Scientist: The target is the Bacillales UPF0122 protein H7X86_04850: MSGDNVLDKTTRVNLLYDFYSPLLTEKQRTFLSCYFLDDLSLGEIAAEFTISRQAIYEHIKRAESTLEAYEEKLGLLVRHEQRTLYMKELKAAVEALDSPINSDVTAIKQQAMNWIERMERIED

The starting design is a 78-residue minibinder: GPEEMFRKLRDFVAKVEEAVETGDVSITDDAMDEFLDLLASVLELAKAGVSSETIFELFALLEIGKEALEELAEIRRQ

The two are predicted to dock like this:
Amino acid sequence: MSGDNVLDKTTRVNLLYDFYSPLLTEKQRTFLSCYFLDDLSLGEIAAEFTISRQAIYEHIKRAESTLEAYEEKLGLLVRHEQRTLYMKELKAAVEALDSPINSDVTAIKQQAMNWIERMERIED
Amino acid sequence: GPEEMFRKLRDFVAKVEEAVETGDVSITDDAMDEFLDLLASVLELAKAGVSSETIFELFALLEIGKEALEELAEIRRQ
Repeated sequence: MSGDNVLDKTTRVNLLYDFYSPLLTEKQRTFLSCYFLDDLSLGEIAAEFTISRQAIYEHIKRAESTLEAYEEKLGLLVRHEQRTLYMKELKAAVEALDSPINSDVTAIKQQAMNWIERMERIED
Repeated sequence: GPEEMFRKLRDFVAKVEEAVETGDVSITDDAMDEFLDLLASVLELAKAGVSSETIFELFALLEIGKEALEELAEIRRQ
């Protein structure tokens, strides 16, 4: 069972858009951003572009499928999620690190935690 | 042991520094993953009781690698 029940569809599409928008056509970017980022209704988008609601819906579904196809091939979102979990596990391991002779351990823990937190910022 | 970790860290630093010098940002995600694996390995040595002096020397190489990796990530952002 994947973690798909943790993210709603809008959140997942927004993350995929962040990774793959440079690979989308201008039309795909426009419709996805209107619908998922700007929260415009299908009717509002249809009126703006002078096409039917059903046509907009079909364009959006095709654009979502394109994002999912890129993710299936490239896996950038799943890799990002896996690294985020790994960093959380490393932070827990650092916090759990213990030695009966404690002063050097404290300095090691502080430096390791600082480095993990800096790596998290690189991911942003 | 610690000697293998020193070799791995030196190799990592050299690889990332070369990528920075040539602008090869394609390795950035692999390098981030490798840094975390190396850090985890050094922490396991600390847990196993390797001397504090040795651990701090390994951390000095990790710091050099981290700085190179941050530089590579900054190049990628541009």

Where do they meet?

Colleague: Binder helices 2 and 3 lie against a mostly helical site running from target R79 to E123, so every residue we mention with a lower number is the binder's. The site offers hydrophobic side chains, including L90, I108, W115 and M119, along with the charged R79, R83 and R118. All structures and binding effects here are computed rather than measured, and may be mistaken.

Scientist: What does E44K do in helix 2?

Colleague: E44 has no lasting contact with the target, and the change is predicted to be tolerated. Lysine finds no partner either, which probably explains the indifference to charge. E44 stays.

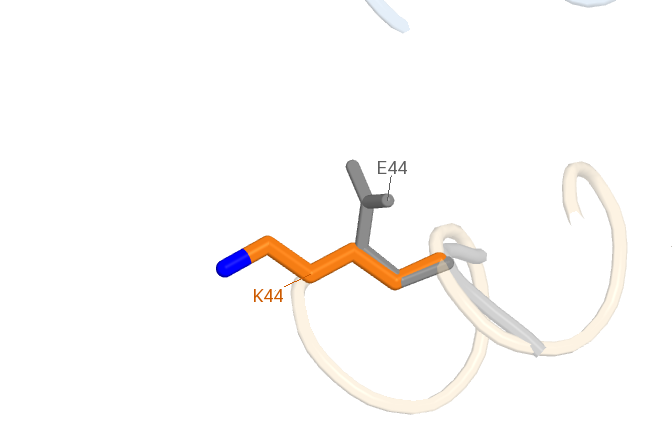
E44K, with the old side chain gray and the new one orange; target residues, blue in these close-ups, are too distant to appear here. In every panel, a dashed line is a polar contact in that particular model; a bond that most other predictions lack is treated as absent in the text.

Scientist: L39, in the same helix, rests against target W115 and I116. What about L39R?

Colleague: Computed binding goes down sharply, and the variant has no reliable bound arrangement. Burying a charge among hydrophobic side chains is the likely cost.

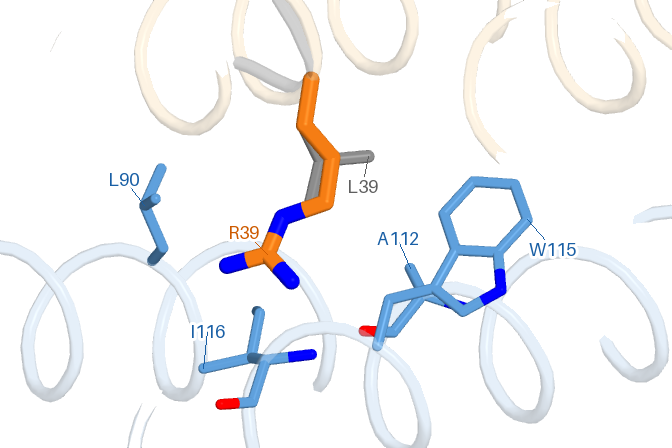
L39R laid onto the earlier design's pose, beside target L90, A112, W115 and I116.

Scientist: And L39I+I64E, changing that leucine along with a helix 3 residue that makes no steady target contact?

Colleague: This variant is predicted to bind better and becomes the running best. I39 touches target L90 and W115, while E64 stays out of contact. Among other shifts, binder L36 reaches target M119 as M32 leaves it, and E63 hydrogen-bonds to W115. Isoleucine may fit this hydrophobic patch better, but neither change can be credited alone.

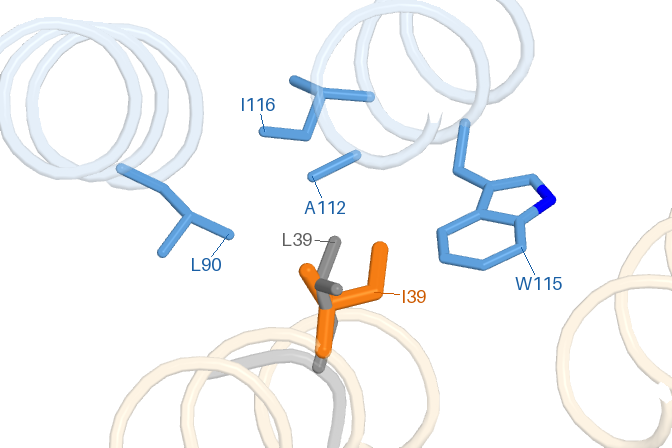
L39I with target L90, A112, W115 and I116.

Scientist: With both carried forward, what does F59W do in helix 3?

Colleague: F59 lies against target I108, Q111 and W115, and the change is predicted to be very damaging. W59 loses I108, and binder F56 loses target A107. The larger ring seems to fit poorly and disturb its neighbour.

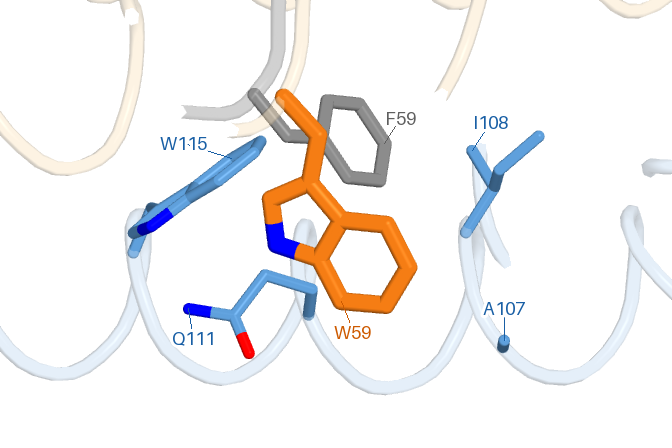
F59W with target A107, I108, Q111 and W115.

Scientist: L36 in helix 2 nestles among target R83, Y86, M87, L90 and M119. How does L36H fare?

Colleague: It is predicted to bind far worse, with no dependable placement on the target. A polar ring is probably a poor substitute for leucine in this largely nonpolar pocket.

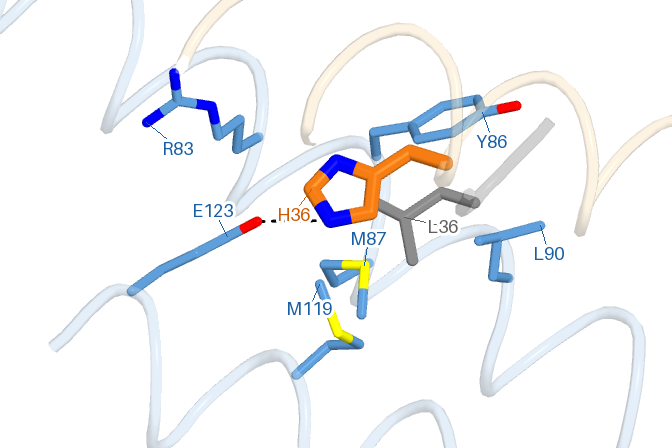
L36H with target R83, Y86, M87, L90, M119 and E123.

Scientist: What about F59I+L69A, changing the phenylalanine and a helix 3 leucine that touches target M119?

Colleague: Computed binding goes a long way down. I59 keeps target I108 and W115 but loses Q111, and A69 has no steady contact. Binder A73 also leaves target I122, although M32 regains M119. Smaller side chains plausibly leave gaps, but their shares of the loss are unknown.

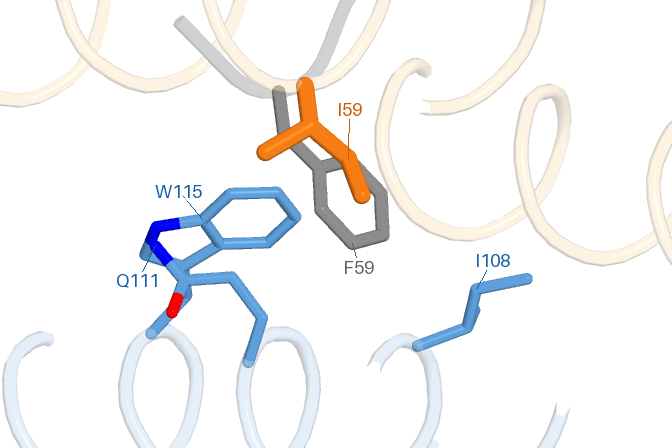
F59I with target I108, Q111 and W115.

Scientist: K47 in helix 2 leans on target L97. What happens with K47D?

Colleague: Computed binding holds about level, so K47 stays. Aspartate still touches L97, suggesting that this contact depends little on charge.

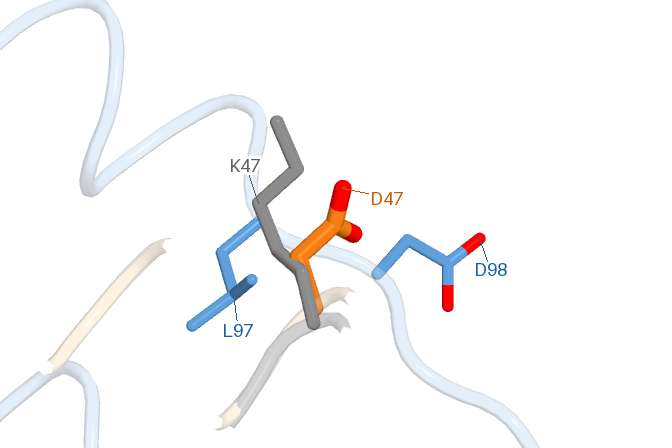
K47D with target L97 and D98.

Scientist: Back at the leucine beside target Y86 and M87, what does L36F do?

Colleague: It is predicted to be severely damaging, and no convincing complex emerges. Hydrophobicity alone is apparently insufficient, perhaps because the rigid ring cannot fit where leucine does.

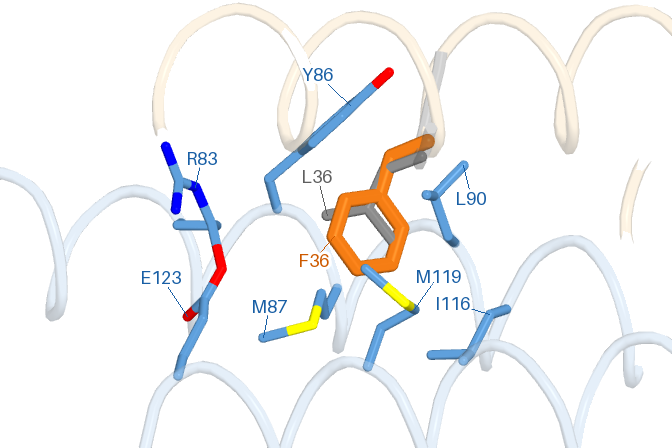
L36F with target R83, Y86, M87, L90, I116, M119 and E123.

Scientist: S52 in helix 3 hydrogen-bonds to target loop residues N102 and D104. And S52F?

Colleague: The variant is predicted to bind about as well, leaving the running best unchanged. Phenylalanine gives up those bonds but lies against target I101, D104 and I108, so packing may compensate for the lost polar contacts.

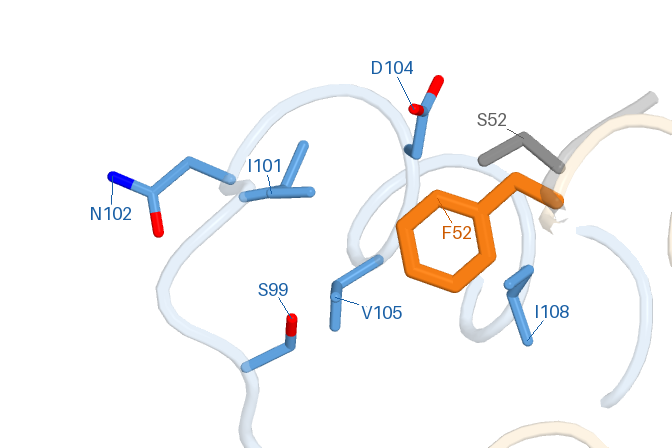
S52F with target S99, I101, N102, D104, V105 and I108.

Scientist: How about L62I, where the helix 3 leucine touches target W115?

Colleague: That is predicted to be tolerated, though it is not carried forward. Isoleucine also touches W115, and either branched shape seems to serve.

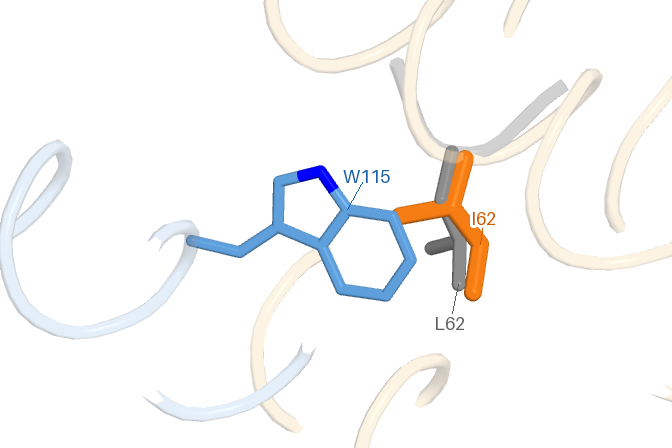
L62I with target W115.

Scientist: What about L36M+L62I, pairing that change with one in the pocket at target Y86 and M87?

Colleague: Together they are predicted to bind much worse. I62 keeps W115, but M36 holds only Y86 and M87, losing R83, L90 and M119. Since L62I alone is tolerated, L36M is the likely cause. An unbranched, flexible chain may fill the pocket less well.

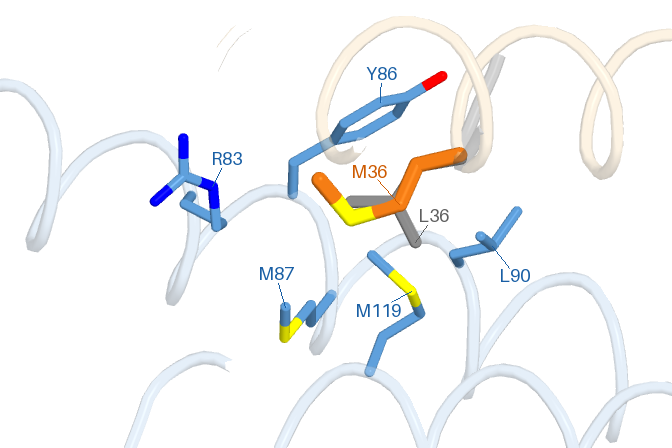
L36M with target R83, Y86, M87, L90 and M119.

Scientist: What does V50A+E63Q alter?

Colleague: V50, in a binder loop, grazes target N102, while E63 in helix 3 hydrogen-bonds to target Q111 and W115. With the pair, computed binding goes down. Both new residues keep those contacts, and binder S52 loses some packing against target D104. The contacts don't clearly explain the drop or single out either change.

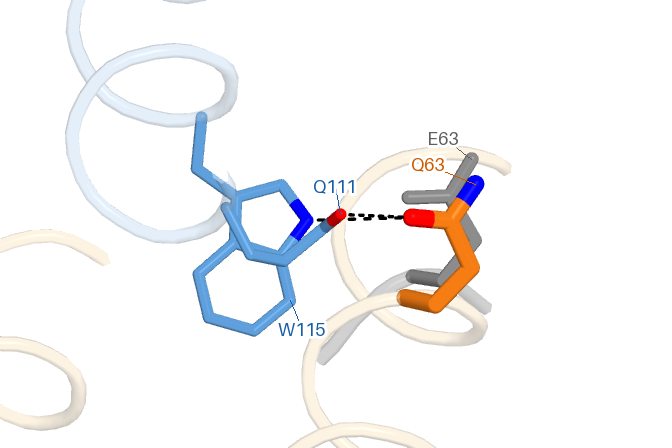
E63Q with target Q111 and W115.

Scientist: L43 in helix 2 lightly brushes target L90, V94, L97, I108 and A112, and L62 sits against W115. How does L43Y+L62Q do?

Colleague: It is predicted to be highly damaging, leaving the binder's placement uncertain. Tyrosine may crowd a hydrophobic recess, and glutamine may cover W115 poorly. Either or both could be responsible.

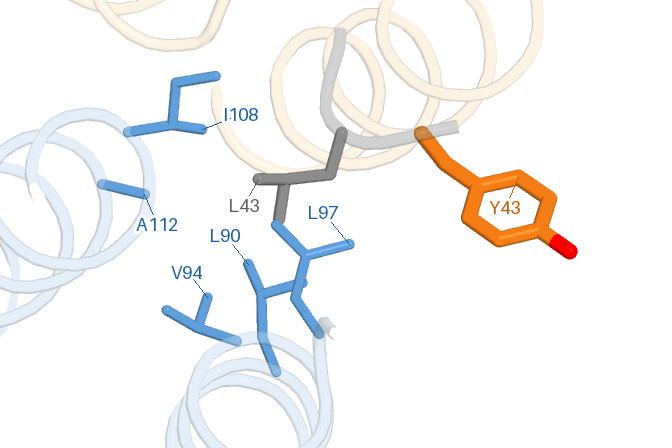
L43Y laid onto the earlier design's pose, beside target L90, V94, L97, I108 and A112.

Scientist: K66 in helix 3 lies against target W115 and R118, near the arginine's positive charge. What about K66L?

Colleague: Computed binding goes up greatly, making this the running best. L66 keeps both contacts and adds target M119. Binder M32 also regains M119, and E63 trades its hydrogen bond to Q111 for a salt bridge with R118. The change probably relieves charge repulsion while extending the hydrophobic surface.

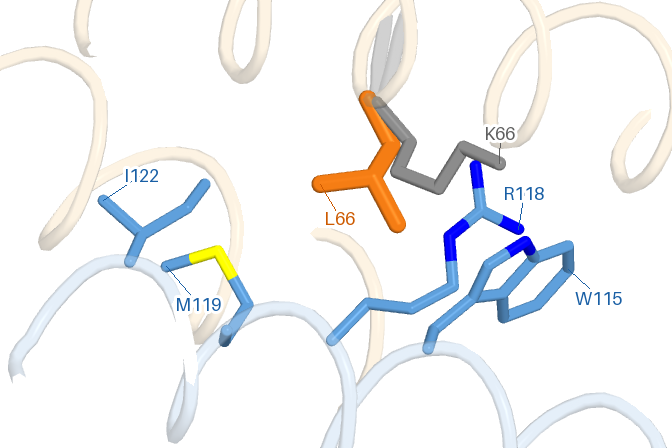
K66L with target W115, R118, M119 and I122.

Scientist: From there, what does F59L+E70N do in helix 3?

Colleague: F59 still meets target I108, Q111 and W115, while E70 forms a salt bridge with target R118 and touches I122. The variant is predicted to bind far worse. L59 loses I108, and N70 loses the salt bridge. Binder F56 and A73 also lose I108 and I122, respectively. Poorer packing and the missing charge could both contribute.

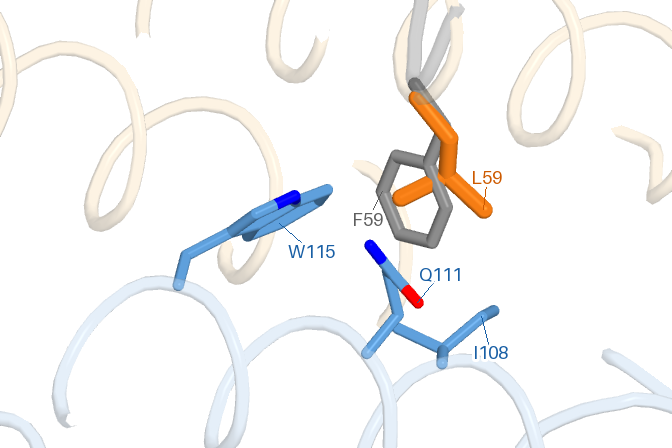
F59L with target I108, Q111 and W115.

Scientist: And L66M, replacing the leucine that now touches target W115, R118 and M119?

Colleague: Computed binding is essentially unchanged, and L66 stays. Methionine reaches the same residues, suggesting that an uncharged, hydrophobic side chain matters more here than its exact shape.

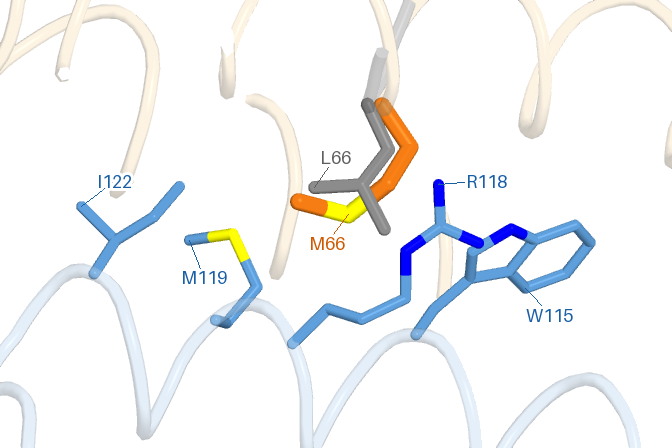
L66M with target W115, R118, M119 and I122.

Scientist: Which design ranks highest overall?

Colleague: The one carrying L39I+I64E+K66L, which is predicted to bind far better than the start and has a confidently modelled interface. Its sequence is: GPEEMFRKLRDFVAKVEEAVETGDVSITDDAMDEFLDLIASVLELAKAGVSSETIFELFALLEEGLEALEELAEIRRQ

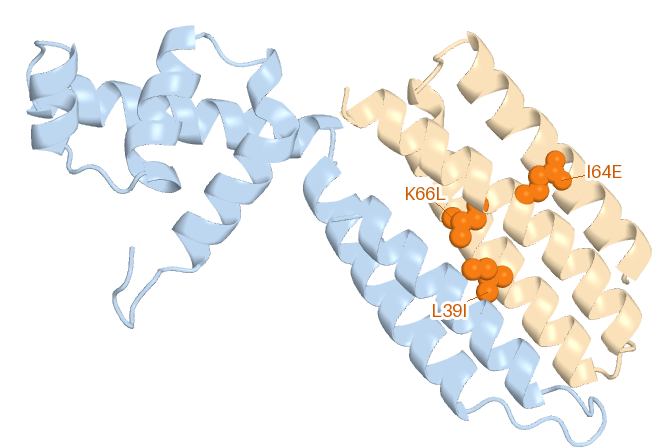
The final complex, with the target pale blue, the binder pale orange and the side chains from L39I+I64E+K66L as orange spheres.

Scientist: So what does this target want from a binder?

Colleague: The predictions favor a closely fitted hydrophobic face with acidic partners for the target's arginines. Binder F35, I39, F59, L62 and L66 gather around target W115, while L36 fills the pocket by Y86, M87 and L90. Binder D29, D30 and D33 form salt bridges in the R79 and R83 patch, and E63 and E70 pair with R118, although no variant isolates those charges.

They favor leucine at binder position 36, phenylalanine at 59, a branched hydrophobic residue at 39 and 62, and leucine or methionine at 66. Positions 44, 47 and 52 look more permissive. They argue against positive charge at 39 or 66, rings or methionine at 36, and tryptophan at 59. With less certainty, because the evidence comes from paired changes, they also discourage shrinking 59 or 69, placing tyrosine at 43 or glutamine at 62, and neutralizing E63 or E70.